The binder covered a mixed surface on a metal-dependent hydrolase from Bacteroidota: a patch of charged and aromatic side chains on helices, and beside it a run of strands and loops with exposed backbone. All structures and outcomes here came from computer prediction, and no binding was tested in the laboratory.

Target sequence: MSLVDALIDSKSETLKFYDLNSDDLLQSYEPGKWSIREILVHLADAESVLHERIKRVIAEPRQVIWAFDQDLWWQNLDYAHFPLEISKSLFMANRDSVIYLAERHYDGSEKREFIHSQTGLRTLKDEFDKVLWHNQNHLVQIRRALSIKTVC

Starting binder: DIEDYEDNREERKSPEYREAVLEMLRESPQARAFLAFIQEKTGKEDPMEAYNKWLDRAAEERKAKRERRQ

This is the structural model for those sequences.
Amino acid sequence: MSLVDALIDSKSETLKFYDLNSDDLLQSYEPGKWSIREILVHLADAESVLHERIKRVIAEPRQVIWAFDQDLWWQNLDYAHFPLEISKSLFMANRDSVIYLAERHYDGSEKREFIHSQTGLRTLKDEFDKVLWHNQNHLVQIRRALSIKTVC
Amino acid sequence: DIEDYEDNREERKSPEYREAVLEMLRESPQARAFLAFIQEKTGKEDPMEAYNKWLDRAAEERKAKRERRQ
């Protein structure tokens, strides 16, 4: 399966989770971990960050790209209450843009380099691959949360 | 965390990698500002020493954050 096909598939599944009822949105995959709601807000924010990085590396090659601290974003941006419909819209638009960019820029992207502020010399390919990798990891967490009752 | 995506530590030792990093760190005002920042934070004047120490410190911090979340 190509990266583009996988990005389309993960988009479709992620969008369905934004429509979960309020009880399901409060579930977590382990005690003390993020709820599905918090994961979905995070997924939209992570997509926005990765989308901007991909555009930055294409337009302004050989620059420094700064990491973000997802725990500080969770802590200070009210993930328990941020309007989920806004997150859904942001995720969809940013994923559609990433898909468009991958169709045109993914081949040969291992040759376009930049410095990541925490991991050093990286490539545009790494950032494209990270979009899928990160989304799929969180989809595992969401599916686990839905399969696990609060009292097992 | 999106910042936990795999890093190739062995590749960082090659002369080609080192030269690419040094060139990029000098190339733009933004990259030179980043170099000055990591030199201050690590206490290392040599660009590659500052770069390597900073990356090691950042990796240790990310690992510690993952372990607290678990």
């Amino acid at each position: 399966m190509s990266l583009v096909d996988a990005l389309i598939d993960s988009k479709s599944e992620t969008l369905k989770f934004y429509d979960l009822n309020s009880d399901d949105l409060l579930q977590s995959y382990e005690p003390g971990k993020w709820s599905i709601r918090e994961i979905l807000v995070h997924l939209a924010d992570a997509e926005s960050v990765l989308h901007e990085r991909i555009k930055r590396v294409i337009a302004e090659p050989r620059q420094v790209i700064w990491a973000f601290d997802q725990d500080l974003w969770w802590q200070n941006l009210d993930y328990a209450h941020f309007p989920l419909e806004i997150s859904k819209s942001l995720f969809m638009a940013n994923r559609d843009s990433v898909i468009y960019l991958a169709e045109r820029h993914y081949d040969g992207s291992e040759k376009r380099e930049f410095i990541h502020s925490q991991t050093g010399l990286r490539t545009l390919k790494d950032e494209f691959d990270k979009v899928l990798w990160h989304n799929q990891n969180h989809l595992v967490q969401i599916r686990r949360a839905l399969s696990i009752k609060t009292v097992c | 965390d999106i910042e936990d995506y795999e890093d190739n530590r062995e590749e960082r030792k090659s002369p080609e990698y080192r030269e690419a990093v040094l060139e990029m760190l000098r190339e733009s005002p933004q990259a030179r500002a980043f170099l000055a920042f990591i030199q201050e934070k690590t206490g290392k004047e040599d660009p590659m020493e500052a770069y390597n120490k900073w990356l090691d410190r950042a990796a240790e911090e990310r690992k510690a954050k993952r372990e607290r979340r678990q």

The binder, a 70-residue minibinder, lay across this surface with its N-terminal loop and helices 2 to 4. Each mutant was built on the reference, the best design so far, and compared with it. Swaps always refer to the binder.

## Mutant 1: D1N+Y51T+R69V

D1 touched target Q70, Y51 lay on target G120 and hydrogen-bonded to the L121 backbone, and R69 engaged target D71 and the K33 backbone. The mutant ranked far lower. No reliable pose emerged, so the damage could not be traced to one swap.

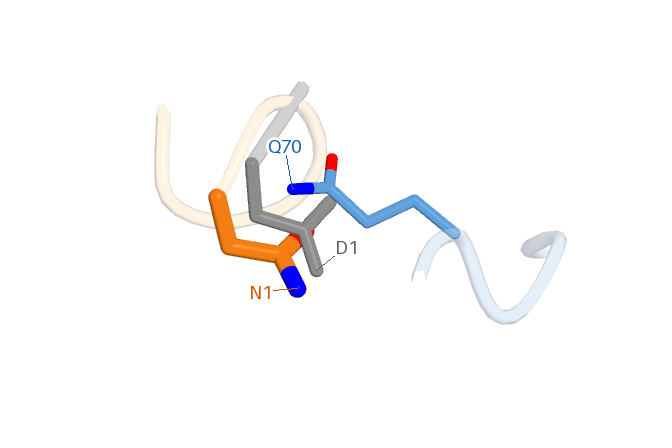
D1N near target Q70, with the old side chain gray, the new one orange and target residues blue. Here and below, any dashes link polar atoms that lie close in one sampled model; the text goes by what most predictions agree on, which may be fewer bonds.

## Mutant 2: E3L+M24N

E3 formed salt bridges with target R53 and K130 and hydrogen bonds with H116 and the F68 backbone. M24 rested on target R62, E113, F114, I115 and L121. This pair gave a poorer predicted binder. L3 touched target F68 and H134 but could not replace the polar network, a plausible cost, while N24 kept part of its patch.

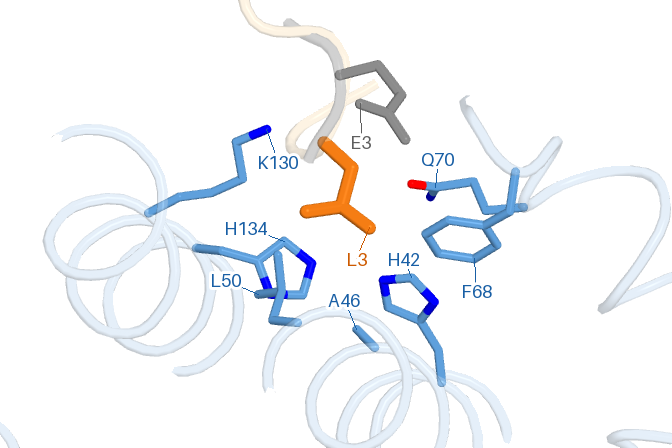
E3L among target L50, F68, K130 and H134.

## Mutant 3: D4G+E27D

D4 grazed target W133, and E27 made a salt bridge with target R62. The mutant ranked higher and became the reference. G4 still grazed W133, and D27 lost the bridge. Elsewhere, binder E6 paired with target R122, and binder S28 bonded to the target R62 backbone. Glycine may have relaxed the loop, but neither swap was tested alone.

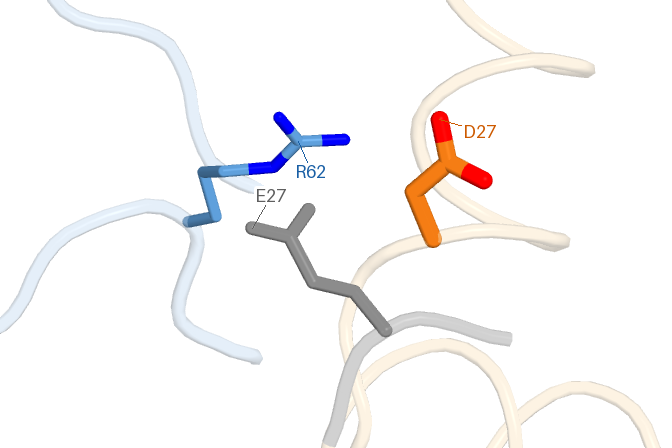
E27D beside target R62.

## Mutant 4: Y5R+M24L+Q30P

Y5 lay against target D126, K130 and W133, M24 against target R62 and E113 to I115, and Q30 against target Q63. Together the swaps ranked lower. L24 preserved its contacts and P30 brushed target Q63 and V64, but R5 retained only W133, making the lost aromatic ring a suspect.

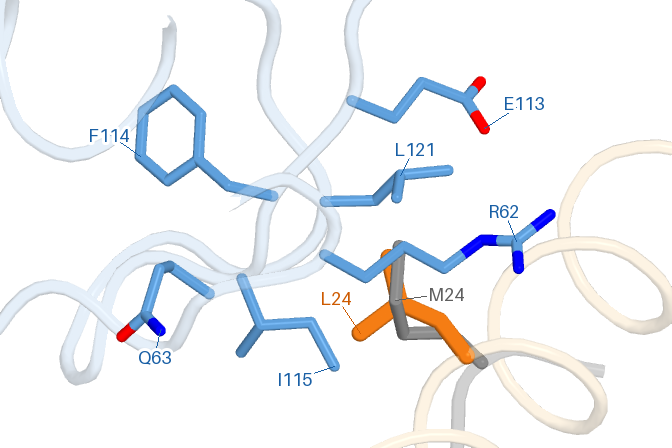
M24L facing target R62, E113, F114 and I115.

## Mutant 5: D27Y+Q30S

D27 hardly reached target R62, while Q30 leaned on target Q63. The ranking was essentially unchanged, and the reference stayed. Y27 remained peripheral, and S30 bonded to the target V64 backbone. The loss of binder E6's bridge to target R122 may have offset that bond.

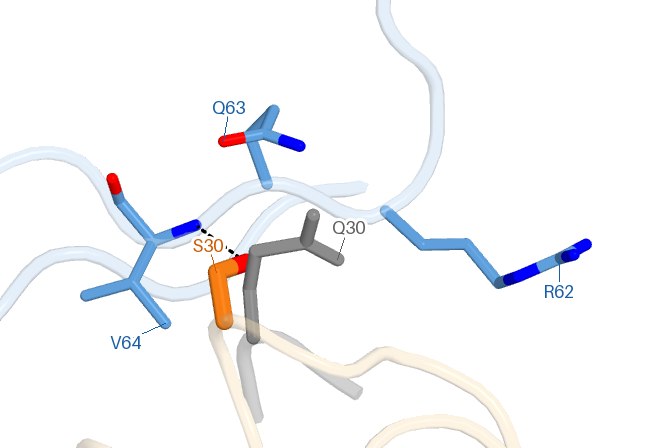
Q30S near target R62, Q63 and V64.

## Mutant 6: G4V+Y17W+M24Y

G4 skimmed target W133, Y17 touched target L121 and bonded to its backbone, and M24 covered the patch around target I115. A much poorer predicted binder resulted. W17 lost the hydrogen bond, Y24 traded target E113 for a bond to the Q63 backbone, and V4 settled on W133. Binder Y5 left W133 and binder E3 lost target K130, suggesting that added bulk had disturbed the loop.

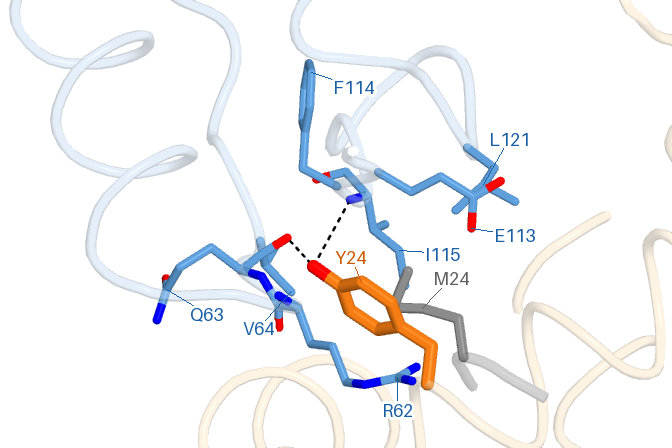
M24Y beside target R62, Q63, F114 and I115.

## Mutant 7: Y5R

This time only Y5, which lay on target D126, K130 and W133, was replaced. The mutant ranked lower. R5 left that site and merely brushed target T119 and R122. A flat ring probably suited the tryptophan and the lysine's hydrocarbon stem better than another positive charge did.

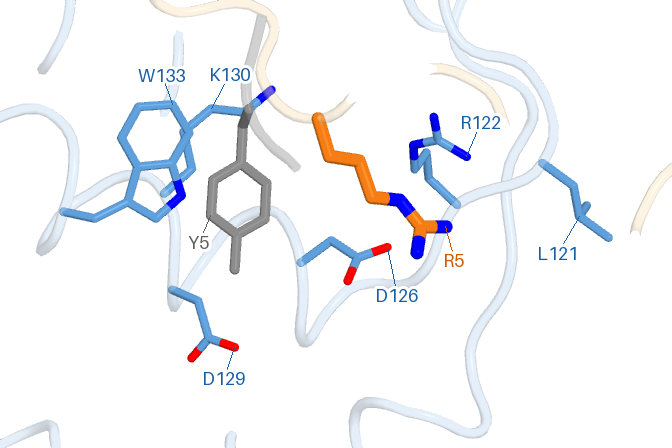
Y5R with target R122, D126, K130 and W133.

## Mutant 8: F34Y+L55E+R69H

F34 sat on target V64, W66, I115 and S117, L55 spanned target Q118 to G120, and R69 paired with target D71. The ranking fell steeply. Y34 kept its contacts and bonded to the S117 backbone, E55 kept only T119 and a bond to the G120 backbone, and H69 hydrogen-bonded to D71. The new bonds apparently did not repay the lost packing and salt bridge.

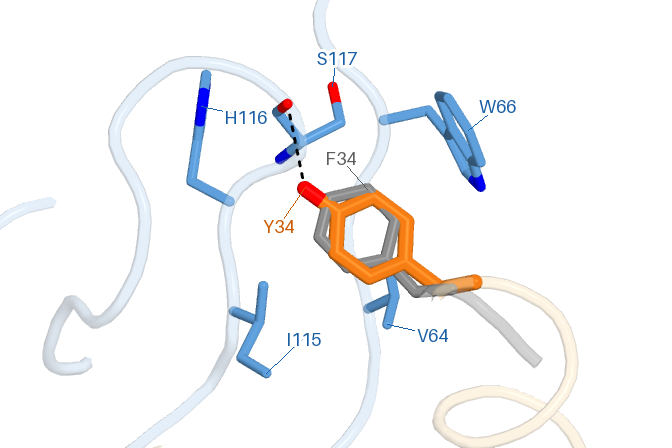
F34Y against target V64, W66, I115 and S117.

## Mutant 9: S28W

S28 hydrogen-bonded to the backbone of target R62. Tryptophan ranked about level and was not kept. W28 spread over target R62, E113 to I115 and L121, but binder M24 and Y17 gave up contacts there. The ring seemed to compete for surface that was already covered.

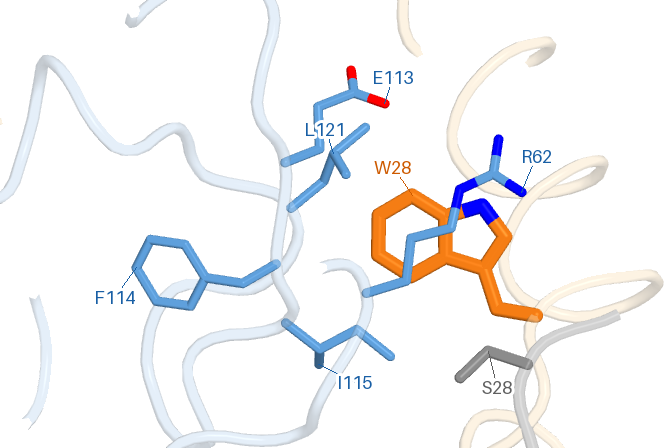
S28W with target R62, E113, F114, I115 and L121.

## Mutant 10: Q30P

Q30 touched target Q63 from the start of helix 3. The swap made a better predicted binder, which became the reference. P30 touched the same residue, so local contacts did not explain the gain. Proline often suits a helix's first turn and may have steadied it. In mutant 4, the accompanying swaps had presumably masked this benefit.

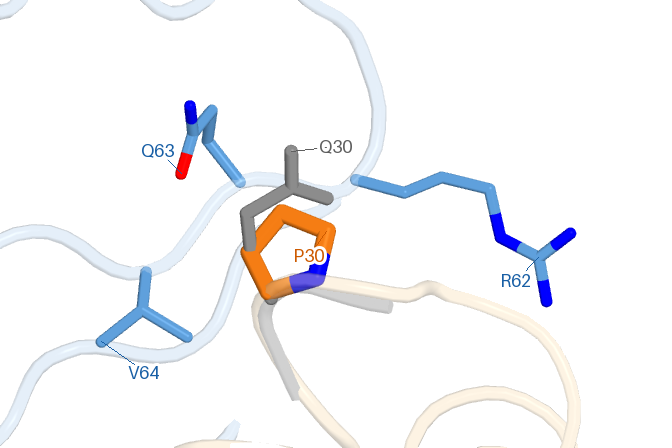
Q30P beside target R62, Q63 and V64.

## Mutant 11: Y5V+F34I+L55E

Y5 now contacted target R122, D126, K130 and W133. F34 lay on the patch around target W66, and L55 on target Q118 to G120. This combination ranked far lower. It had no trustworthy pose, perhaps because three packing sites were altered at once.

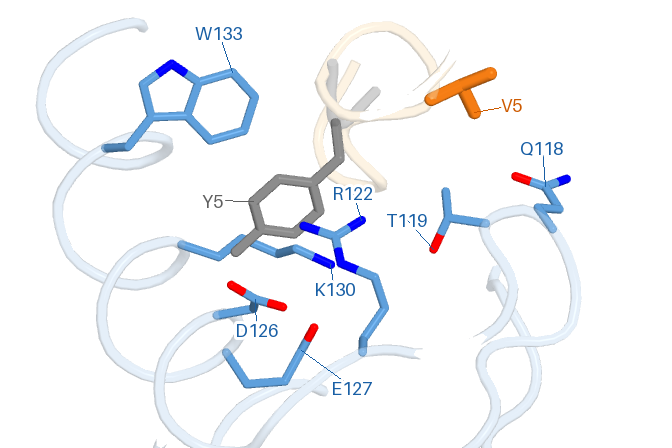
Y5V with target R122, D126, K130 and W133.

## Mutant 12: E3R

E3 bridged target R53 and K130 and bonded to H116 and the F68 backbone. Reversing its charge lowered the ranking. R3 found no stable partner, and binder I2 lost target A46, L50 and F68. The basic pocket probably rejected arginine, loosening the neighbouring residue too.

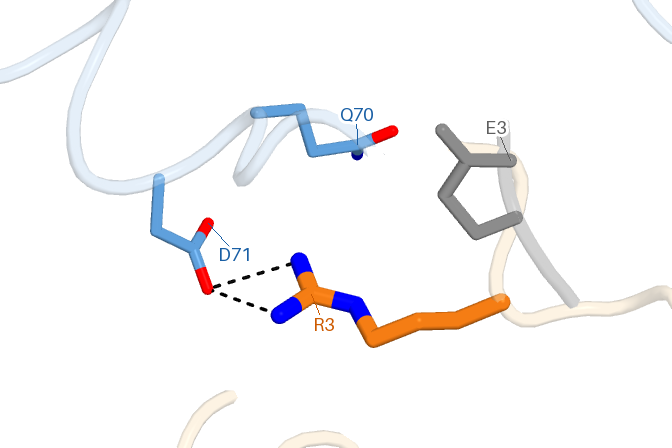
E3R near target Q70 and D71, with the old binder laid onto the new pose.

## Mutant 13: E6M+Y51F+L55M

E6 by then had no steady partner. Y51 touched target G120 and bonded to the L121 backbone, and L55 covered target Q118 to G120. The mutant ranked higher and took over as the reference. M6 made a backbone bond to target R122, F51 exchanged its hydrogen bond for contact with target I115, and M55 extended to target S117. Broader nonpolar packing was a likely reason, though the credit could not be divided.

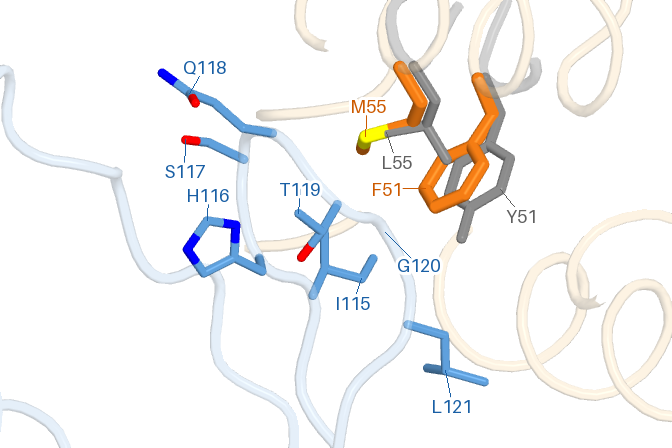
L55M and Y51F along target I115 to L121.

## Mutant 14: Y17L+L25K+R69L

Y17 bonded to the target L121 backbone, L25 touched target I115, and R69 held target D71 and K33. The result was a far poorer predicted binder. L17 still touched L121 but lacked the bonding hydroxyl, K25 had no steady contact, and L69 only grazed K33. Any of these losses could have contributed.

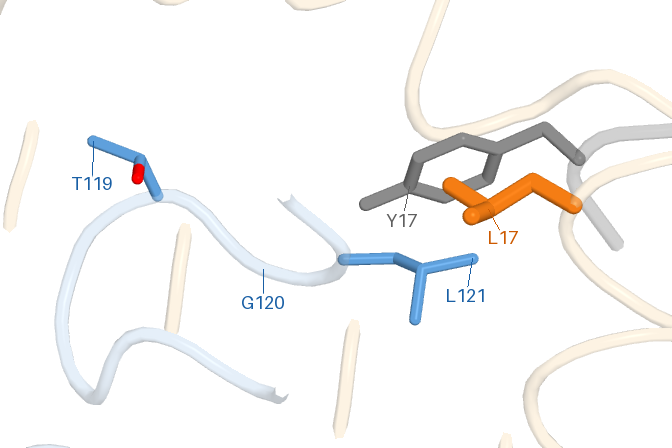
Y17L near target T119, G120 and L121.

## Mutant 15: Y17W+M24D+W54T

Y17 and W54 bonded to the backbones of target L121 and S117 respectively, and M24 covered the patch around target I115. The mutant ranked much lower. No dependable pose was found. Placing aspartate on a partly nonpolar patch near target E113 was one possible cause.

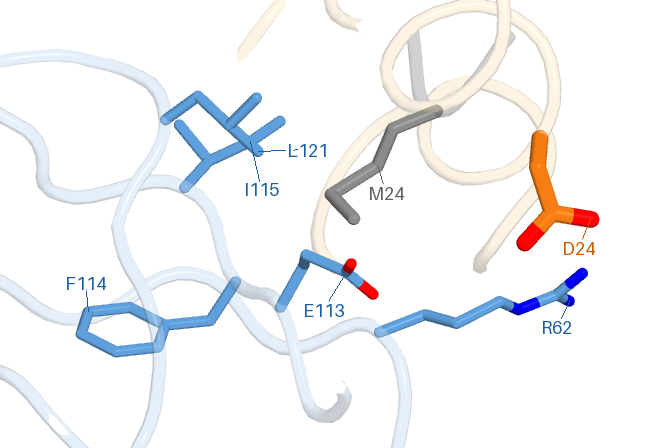
M24D with target R62, E113, F114, I115 and L121.

## Mutant 16: D1T+E3D+F37E

D1 skimmed target Q70 and W133, E3 filled the pocket at target R53 and K130, and F37 rested on target W66. These swaps dropped the ranking sharply. T1 touched Q70. The shorter D3 kept both salt bridges but lost target A67 and F68 and lay close to the like-charged target E127. E37 put a carboxylate against W66, so either new acid may have been costly.

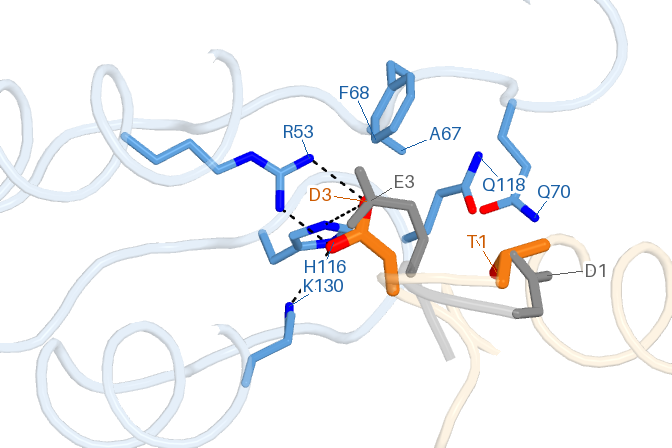
E3D and D1T among target R53, F68, Q70, H116 and K130.

## What the predictions favored

The best design was mutant 13, carrying D4G+E6M+E27D+Q30P+Y51F+L55M. It ranked far higher than the start, with a confidently predicted interface.

Final binder: DIEGYMDNREERKSPEYREAVLEMLRDSPPARAFLAFIQEKTGKEDPMEAFNKWMDRAAEERKAKRERRQ

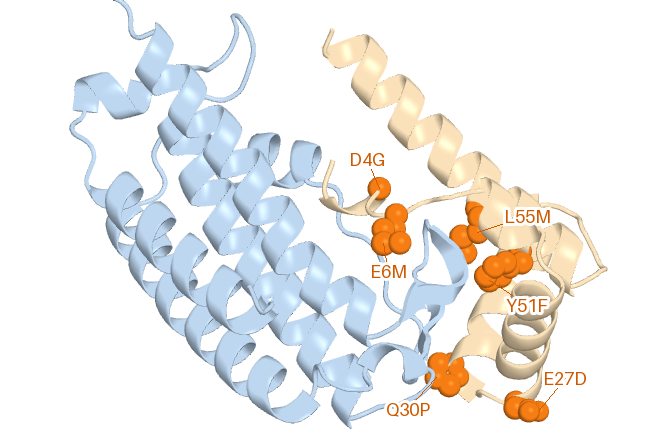
The final complex, with the target pale blue, the binder pale orange and side chains that differ from the start as orange spheres.

In the binder's N-terminal loop, the predictions favored glutamate at position 3 for target R53, K130 and H116, and tyrosine at 5 against target K130 and W133. Arginine at either position ranked lower on its own, whereas proline at 30 ranked higher.

Along the target's strands and loops, the favored binder offered nonpolar side chains: M24, L25 and F51 around target I115, F34 and F37 on target W66, and M55 over target S117 to G120. Binder Y17 and W54 bonded to exposed target backbone, and binder R69 paired with target D71. Evidence for these positions came from combined swaps and was less certain.

The predictions argued against putting charges on those packing sites, removing the bonding groups at binder positions 17, 54 and 69, or expecting gains from extra bulk on surface already covered.